The starting design is a 90-residue helical minibinder set against a HigA family addiction module antidote protein from the Vibrio harveyi group.

Target sequence: MRSTKRKPCTVGEVLKLEFLEPLKISNADLAKAIGAHRNTVSNIINGKTALTSDLANKLAAALGNTPEFWLNIQHAVDVWDSKNTFEMTQKNIVPLVKLDSSMLAGGYALA

Starting design: SERFEDADDPRERLRLFLEQAEGMDRLEAAGGHIALGRALREAYEESGDPEARRLFERYDAHRRELGEKYIATSPEYIERMLRAARELLR

Computed backbone of the complex, before any changes:
Amino acid sequence: MRSTKRKPCTVGEVLKLEFLEPLKISNADLAKAIGAHRNTVSNIINGKTALTSDLANKLAAALGNTPEFWLNIQHAVDVWDSKNTFEMTQKNIVPLVKLDSSMLAGGYALA
Amino acid sequence: SERFEDADDPRERLRLFLEQAEGMDRLEAAGGHIALGRALREAYEESGDPEARRLFERYDAHRRELGEKYIATSPEYIERMLRAARELLR
């Protein structure tokens, strides 16, 4: 039995813990700076919405870093989420292409 | 071979991070030290182990001090956090 893979930090966790709190920037201050409703900021912080490229650009402009930093964080979350749900999804989809033998012998069980 | 955030032991996470940091560019290092900080926080919160607590508290103290002066993705912040991480292993 192997130890668990750790879920990566969300954009919201990083934003709150590594930027807003240390810099003493409120959610309202950030929302104003990026021209967004306060709910936009709270939703990303609480993990209710995924990062968009537009929001990544705005966060980077406001905080003085790069959109790529934020997008890479979101990408790691998406990969982790995909990794943890892929097997179930795979069971429900008939492949359009031949799978290699290391995964499944000629497909997956339909039942 | 093992990703540093996947190690169970907080000192091993720290050691693996420092080994892997040798090959990181600035963008990778920015994400890496943040991931390390989370991993140390989780180890403390999960176990209550005094050594895990000491590692997290020392790491977090550096993070807070630097965060008042530099953003977490700046070269200055990253360089000082890497130095702090090395000191935590000693």
């Amino acid at each position: 039995m192997r130890s668990t893979k750790r879920k990566p930090c969300t954009v919201g966790e990083v934003l709150k813990l590594e930027f807003l709190e240390p810099l003493k920037i409120s959610n309202a201050d950030l929302a104003k700076a990026i021209g967004a409703h306060r709910n936009t900021v709270s939703n990303i912080i609480n993990g209710k919405t995924a990062l968009t490229s537009d929001l990544a650009n705005k966060l980077a402009a406001a905080l003085g870093n790069t959109p790529e930093f934020w997008l890479n964080i979101q990408h790691a979350v998406d990969v982790w989420d995909s990794k943890n749900t892929f097997e179930m999804t795979q069971k429900n989809i008939v492949p359009l292409v031949k799978l290699d033998s290391s995964m499944l012998a000629g497909g997956y069980a339909l039942a | 071979s093992e990703r540093f955030e996947d190690a169970d032991d907080p000192r091993e996470r720290l050691r693996l991070f420092l080994e892997q940091a040798e090959g990181m560019d600035r963008l990778e290092a920015a994400g890496g030290h943040i991931a390390l900080g989370r991993a140390l926080r989780e180890a403390y919160e999960e176990s209550g182990d005094p050594e895990a607590r000491r590692l997290f508290e020392r790491y977090d103290a550096h993070r807070r001090e630097l965060g008042e002066k530099y953003i977490a993705t700046s070269p200055e912040y990253i360089e000082r956090m890497l130095r702090a991480a090395r000191e935590l292993l000693r």

All structures and binding outcomes described here come from computation, not experiment.

The binder's second helix forms the centre of the interface. Its Leu27, Ala30 and Ile34 gather around target Phe69, while Arg38 pairs with target Glu13, and Glu42 and Glu46 form salt bridges with target Arg6. Binder Glu5 and Asp6 lie along the target's N-terminal loop. From the third helix, Arg63 reaches target Leu17 and Glu18, and in the loop beyond it Ile71, Ala72 and Thr73 rest against target Phe19, Gly64, Asn65 and Phe69.

The first step changes glycine 67 to leucine and alanine 72 to glycine, and the variant scores below the start, which remains the working design. Binder Gly67 only grazes target Pro22 and Leu23, and Ala72 lies against target Phe19. The variant cannot be placed reliably, so crowding by leucine and loss of the alanine methyl group are only possible explanations.

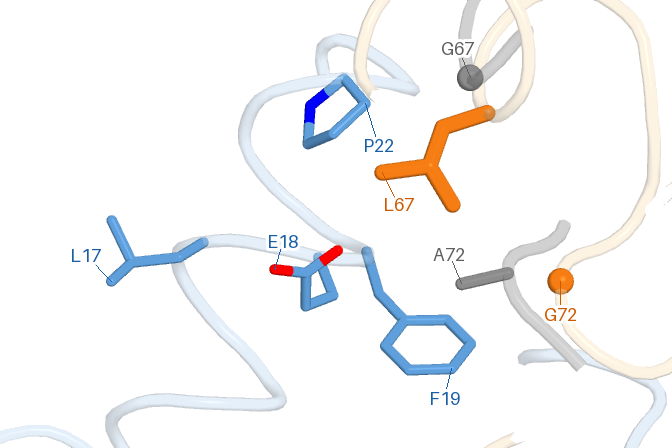
Glycine 67 to leucine and alanine 72 to glycine, laid onto the earlier pose, with old side chains gray, new ones orange, and target Leu17, Glu18, Phe19 and Pro22 blue. Only one of the repeated predictions is pictured each time, with dashes for its possible hydrogen bonds; the text follows the consensus of the predictions, so the two can differ.

Changing glycine 31 to leucine and glutamate 42 to aspartate sends computed binding sharply up. In the second helix, Gly31 hardly reaches target Phe69, whereas leucine packs against Phe69, Asn72 and Ile73. Asp42 keeps the salt bridge to target Arg6, although binder Arg38 and Thr73 lose hydrogen bonds. Filling space beside an aromatic ring is a plausible benefit, but the two replacements are not tested apart. Both enter the working design.

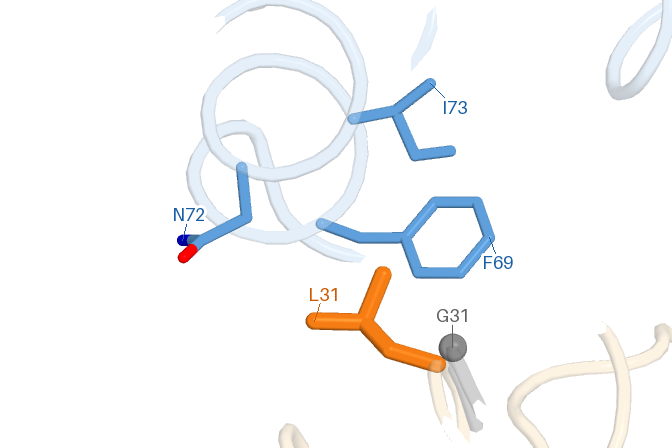
Glycine 31 to leucine, beside target Phe69, Asn72 and Ile73.

With leucine 31 to isoleucine and arginine 38 to lysine, the design is more likely to bind, by the model. Isoleucine keeps the same target partners as leucine. Lys38 lies against target Pro8 as well as Cys9, perhaps because its slender chain follows this loop more easily. Binder Arg3 and Asp6 gain hydrogen bonds to target Arg6, and Ile71 trades target Phe19 for Leu23. Both replacements are carried forward.

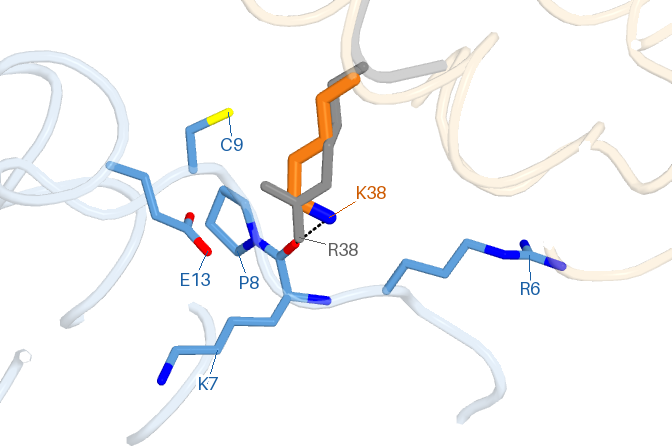
Arginine 38 to lysine, with target Arg6, Lys7, Pro8, Cys9 and Glu13.

The next step, isoleucine 71 to methionine with threonine 73 to isoleucine, is far inferior by the score and is not kept. In the working design, Ile71 meets target Leu23 and Gly64, and Thr73 meets target Asn65 and Phe69. No dependable pose emerges for the variant. This binder loop may be poorly served by a more flexible side chain at 71 or by a larger one without a hydroxyl at 73.

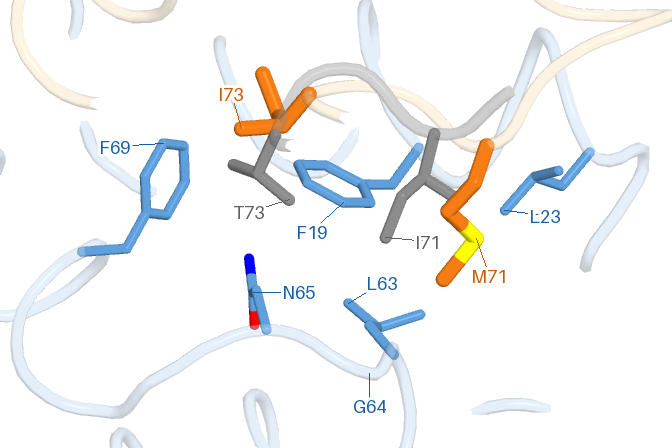
Isoleucine 71 to methionine and threonine 73 to isoleucine, among target Phe19, Leu23, Gly64, Asn65 and Phe69.

Aspartate 6 to glutamate, together with glutamate 46 to arginine, brings computed binding steeply down. Binder Asp6 packs against target Lys5 and hydrogen bonds with target Arg6, but the longer glutamate merely brushes that arginine. Arg46 gives up the salt bridge to it, as expected of a charge reversal. A new bridge from binder Asp8 to target Arg6 apparently cannot compensate, and the working design stands.

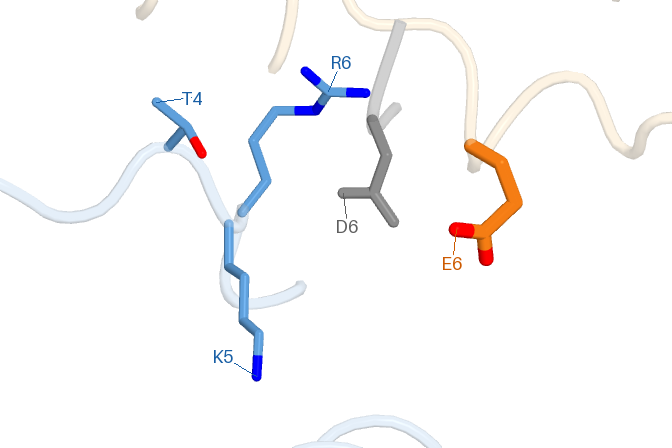
Aspartate 6 to glutamate, next to target Thr4, Lys5 and Arg6.

A variant carrying aspartate 6 to arginine and arginine 63 to glutamine scores far below the working design and is set aside. Its placement is uncertain, but the old contacts suggest two costs. A positive charge arrives beside target Lys5 and Arg6, and neutral glutamine cannot reproduce the salt bridge from binder Arg63 to target Glu18.

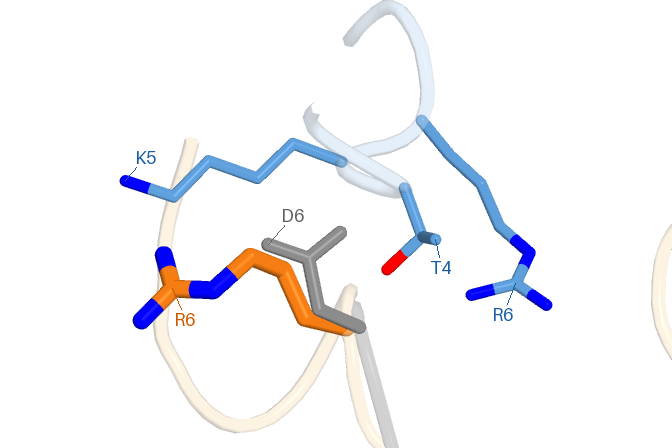
Aspartate 6 to arginine, laid onto the earlier pose beside target Thr4, Lys5 and Arg6.

Changing serine 1 to methionine and alanine 72 to tyrosine makes binding much less likely, by the model. Unlike serine, Met1 engages the target, through a backbone hydrogen bond to Arg2, and Tyr72 extends the contact with target Phe19 to Glu18 and Pro22. However, binder Arg3 and Asp6 lose hydrogen bonds to target Arg6, and Ile71 leaves target Leu23. The added contacts may come at the expense of the overall fit. Neither replacement is retained.

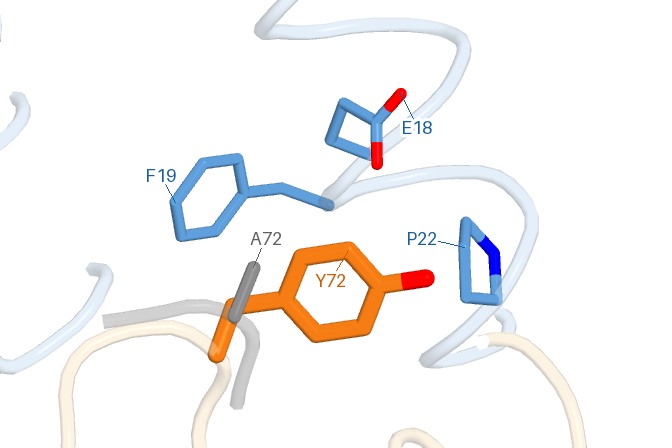
Alanine 72 to tyrosine, with target Glu18, Phe19 and Pro22.

For glutamate 5 to alanine with glutamate 46 to arginine, computed binding falls a long way, and the pair is dropped. Binder Glu5 bonds to target Arg6 through its backbone, which alanine could also do, while Glu46 needs its acidic side chain for its salt bridge. With no trustworthy pose to inspect, the loss of negative charge near a basic loop remains an inferred cause.

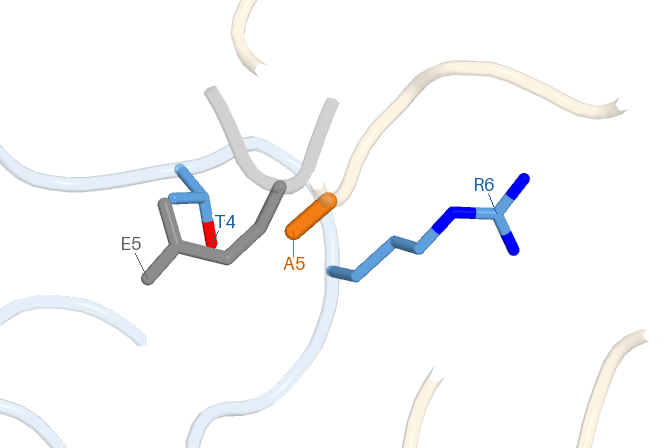
Glutamate 5 to alanine, near target Thr4 and Arg6.

Aspartate 6 to arginine, now paired with leucine 55 to asparagine, is markedly inferior by the score and leaves the working design unchanged. The model settles on no clear arrangement. Repulsion from target Lys5 and Arg6 is again possible. Leu55, in the binder's third helix, has no stable target contact, so any harm from asparagine would presumably act through the binder's own fold.

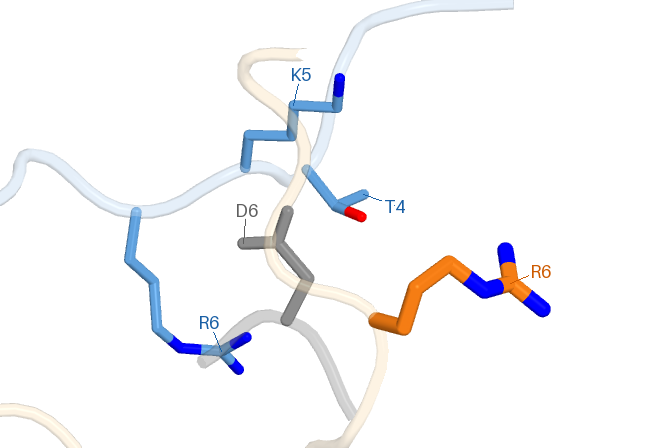
Aspartate 6 to arginine, superposed on the earlier pose with target Thr4, Lys5 and Arg6.

The step that takes glutamate 5 to aspartate and threonine 73 to leucine scores far lower and is not adopted. Aspartate preserves the charge near target Arg6, whereas leucine adds nonpolar bulk where threonine sits against target Asn65 and Phe69. The latter is the larger chemical change, but the variant has no reliable pose and responsibility cannot be assigned.

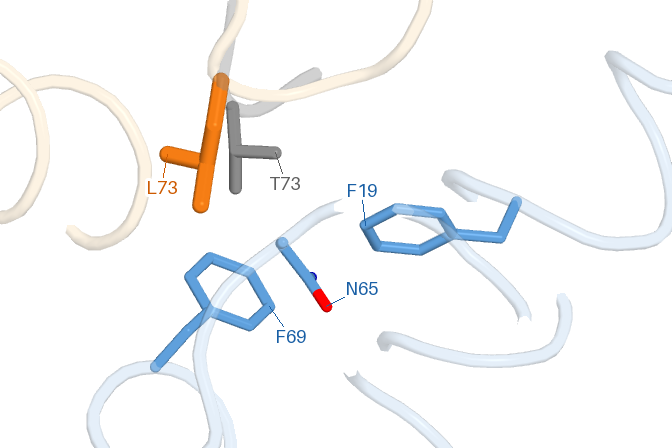
Threonine 73 to leucine, with target Phe19, Asn65 and Phe69.

After leucine 27 to histidine and alanine 72 to threonine, the design is far less likely to bind, by the model, and both are discarded. Binder Leu27 lies against target Glu68 and Phe69, and Ala72 against target Phe19. Each replacement brings polar atoms to a largely nonpolar contact, which may be unfavorable, though the new contacts cannot be established.

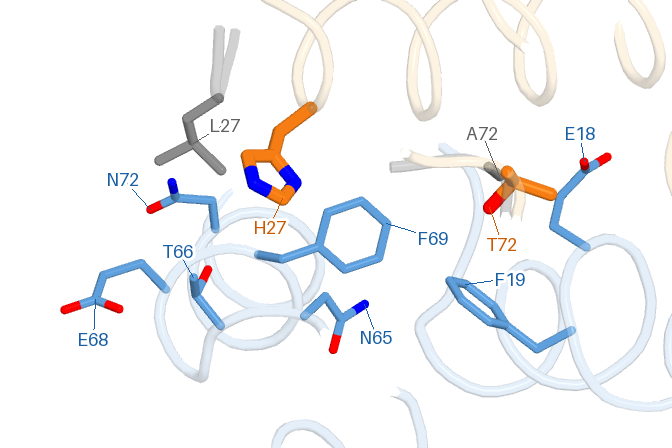
Leucine 27 to histidine and alanine 72 to threonine, with target Glu18, Phe19, Glu68 and Phe69 among the residues drawn.

Arginine 63 to tyrosine with isoleucine 71 to phenylalanine lowers computed binding greatly, so the working design stays. Binder Arg63 both hydrogen bonds to the backbone of target Leu17 and pairs with Glu18, and tyrosine lacks the charge for that pairing. Phenylalanine may also be too broad for the space by target Leu23 and Gly64. Both readings rest on the old contacts, as the variant's position is unresolved.

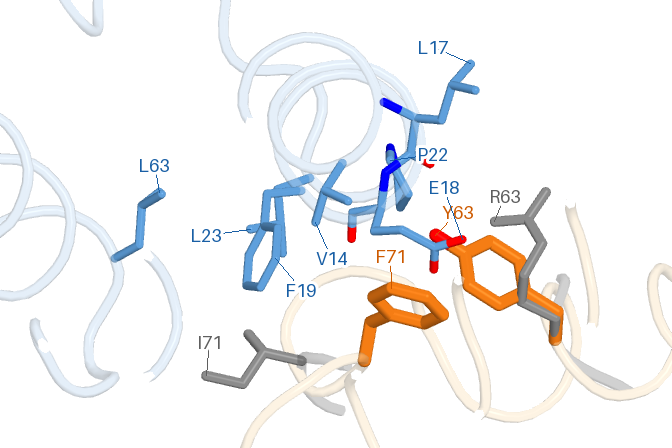
Arginine 63 to tyrosine and isoleucine 71 to phenylalanine, laid onto the earlier pose near target Leu17, Glu18, Phe19 and Leu23.

With arginine 13 to isoleucine and lysine 69 to glutamate, the variant scores about level with the working design. In the first helix, Ile13 removes a positive charge close to target Arg6 and only skims that residue. Binder position 69 makes no lasting target contact in either form. A backbone hydrogen bond to target Arg6 passes from binder Asp6 to Ala7, and Asp42 packs against the same arginine, with no evident net benefit. The pair is not carried forward.

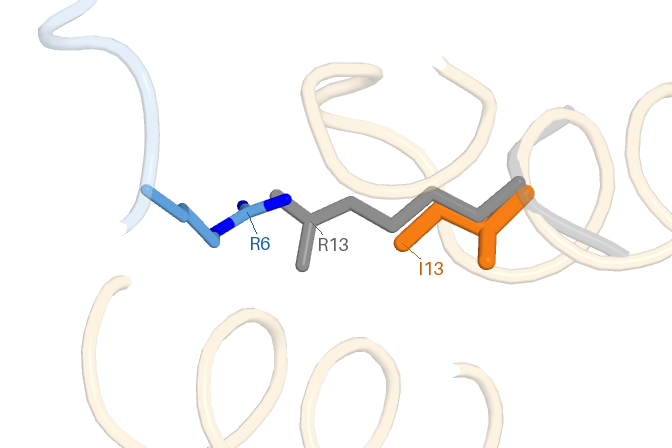
Arginine 13 to isoleucine, beside target Arg6.

Changing lysine 38 to tryptophan and arginine 63 to asparagine gives a design that is much inferior by the score and is not kept. It has no well-defined pose. A rigid indole may fit poorly where lysine runs along target Pro8 and Cys9, and asparagine, short and neutral, is unlikely to replace arginine's hold on target Leu17 and Glu18.

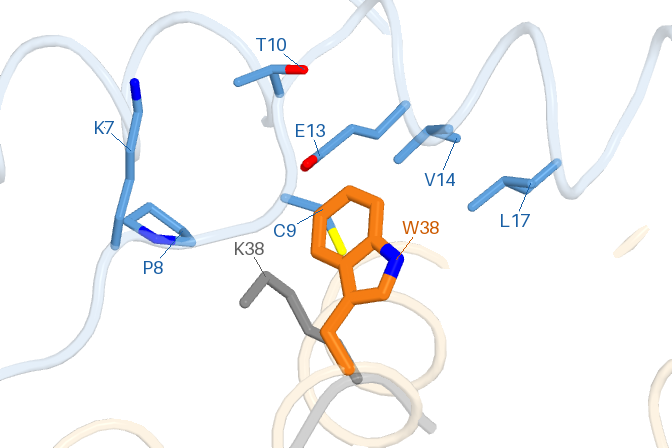
Lysine 38 to tryptophan, laid onto the earlier pose among target Lys7, Pro8, Cys9, Thr10 and Glu13.

Arginine 63 to phenylalanine and threonine 73 to valine together drive computed binding far down, and neither is retained. Phenylalanine cannot form the salt bridge to target Glu18. Valine resembles threonine in shape but offers no hydroxyl beside target Asn65. Loss of polar character at either site could matter, although the predicted complex is too uncertain to show it.

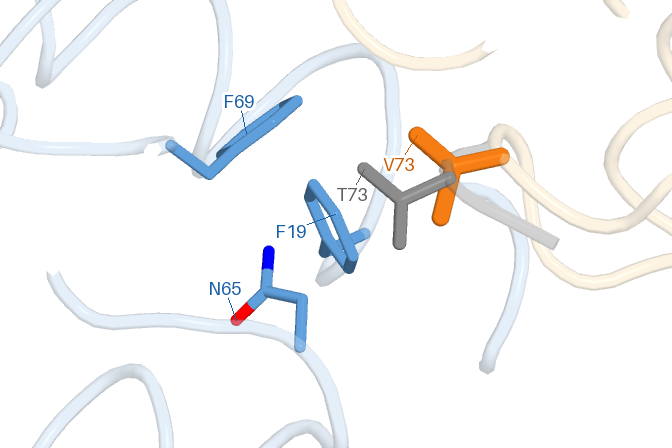
Threonine 73 to valine, near target Phe19, Asn65 and Phe69.

The step combining leucine 27 to tyrosine and arginine 41 to alanine scores far below the working design, which is again unchanged. Tyrosine may crowd the site by target Glu68 and Phe69. Arg41, also in the second helix, has only a glancing contact with target Leu17, but an indirect role cannot be excluded. The model offers no firm placement for this variant.

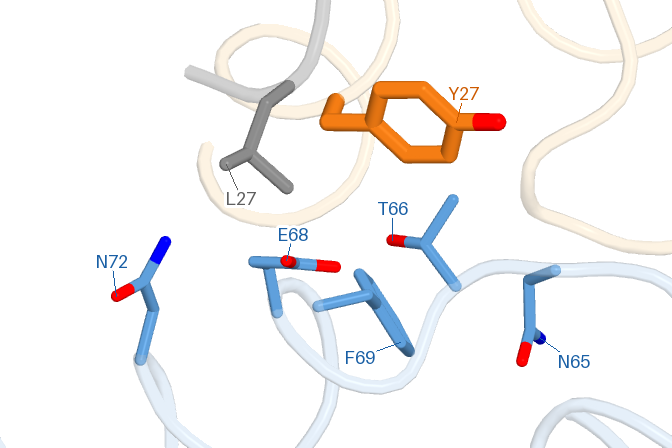
Leucine 27 to tyrosine, with target Asn65, Thr66, Glu68, Phe69 and Asn72.

Aspartate 6 to alanine with leucine 27 to glutamate leaves the design much less likely to bind, by the model. Ala6 loses aspartate's contacts with target Lys5 and Arg6. Glu27 still lies against target Phe69 and adds hydrogen bonds to its backbone and to target Thr66, but no longer packs against target Glu68, whose charge it shares. Binder Arg3 and Ile31 also lose contacts. The new polar bonds seem insufficient to offset these losses, and the variant is set aside.

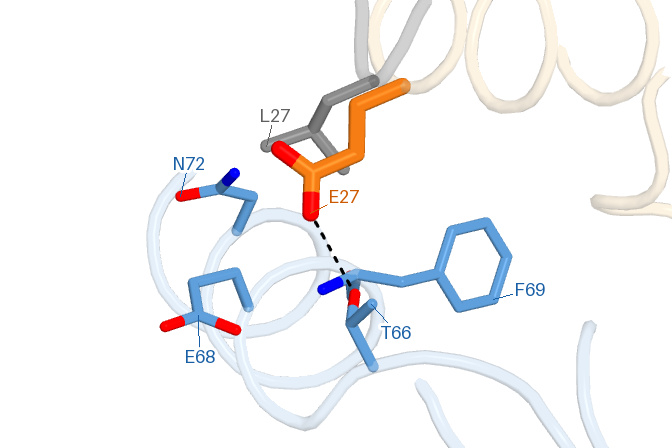
Leucine 27 to glutamate, beside target Thr66, Glu68, Phe69 and Asn72.

When arginine 13 to isoleucine accompanies isoleucine 71 to leucine, the result is superior by the score and becomes the working design. Leu71 reaches target Phe19 while keeping Leu23 and Gly64. Ile13 makes no steady target contact but removes the like charge near target Arg6, which now engages binder Ala7, Asp8 and Asp42 while losing hydrogen bonds with Arg3 and Asp6. Ile31 loses touch with target Ile73. The earlier neutral result with Ile13 hints that leucine's shape matters, but that step had another replacement too, so neither is isolated.

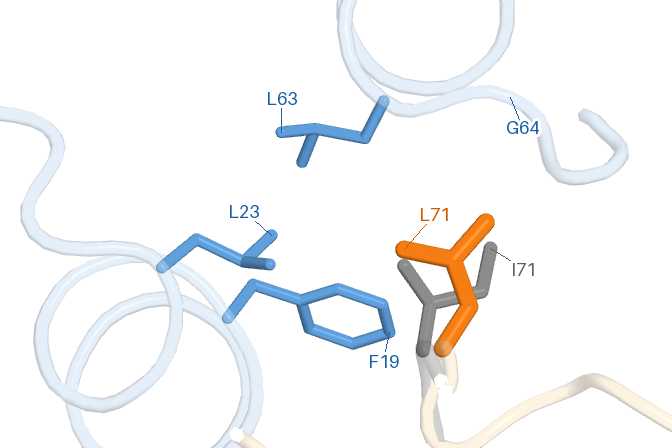
Isoleucine 71 to leucine, among target Phe19, Leu23, Leu63 and Gly64.

With leucine 27 to tryptophan and threonine 73 to serine, computed binding drops sharply. Trp27 packs against target Asn65 and Phe69, the residues Thr73 had covered, while Ser73 keeps no stable contact. Binder Ala30 comes away from target Phe69, Ile31 shifts from target Asn72 to Ile73, and Asp8 loses its salt bridge as Lys38 gains one with target Glu13. The pattern suggests a less favorable seating of the second helix, and the pair is not adopted.

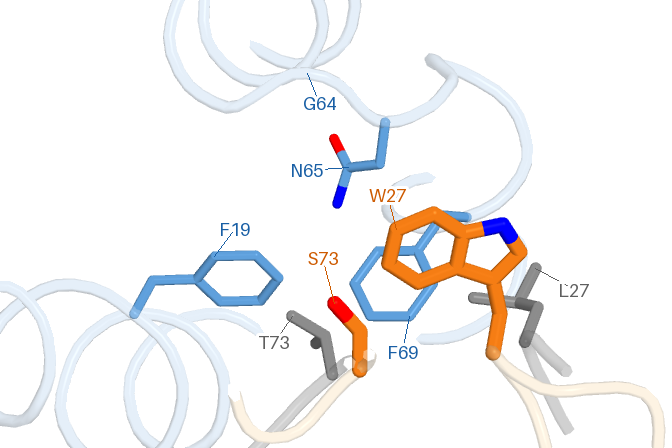
Leucine 27 to tryptophan and threonine 73 to serine, with the old binder laid onto the new pose near target Phe19, Gly64, Asn65 and Phe69.

The best design of the series differs from the start by Ile13, Ile31, Lys38, Asp42 and Leu71. It scores far above the starting design, and its interface is predicted with confidence.

Final design: SERFEDADDPREILRLFLEQAEGMDRLEAAIGHIALGKALRDAYEESGDPEARRLFERYDAHRRELGEKYLATSPEYIERMLRAARELLR

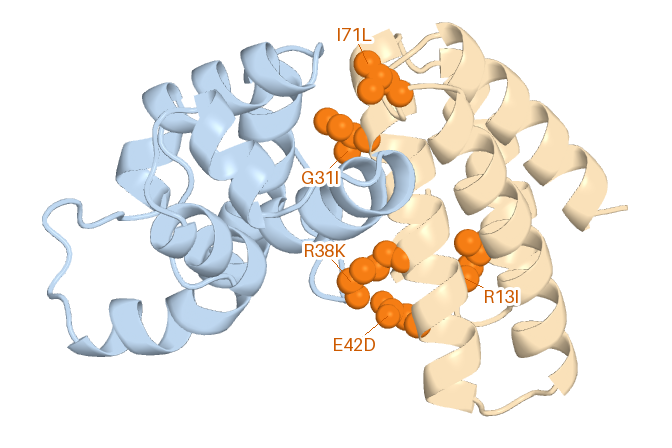
The whole final complex, with the target pale blue, the binder pale orange, and side chains that differ from the start as orange spheres.

Against this target, the predictions favor aliphatic side chains around Phe69, supplied by binder Leu27, Ala30, Ile34 and an isoleucine or leucine at 31. They also favor binder Leu71 against target Phe19, Leu23 and Gly64, followed by a small alanine at 72 and a threonine at 73 beside target Asn65. Every variant with an aromatic or acidic residue at binder position 27, or any replacement at 72 or 73, scores lower, as do those with methionine or phenylalanine at 71.

Around this nonpolar centre, the predictions favor complementary charge. The target's basic N-terminal loop is best met by backbone hydrogen bonds and by binder Asp6, Asp8, Asp42 and Glu46, with a neutral residue at 13 and Lys38 lying along target Pro8 and Cys9. Target Glu18 is best met by binder Arg63. The changes to avoid are positive charge at binder positions 6 and 46, loss of the arginine at 63, and bulky rings where slimmer side chains already fit. Because the replacements all come in pairs, these preferences are inferences, firmest where several different variants agree.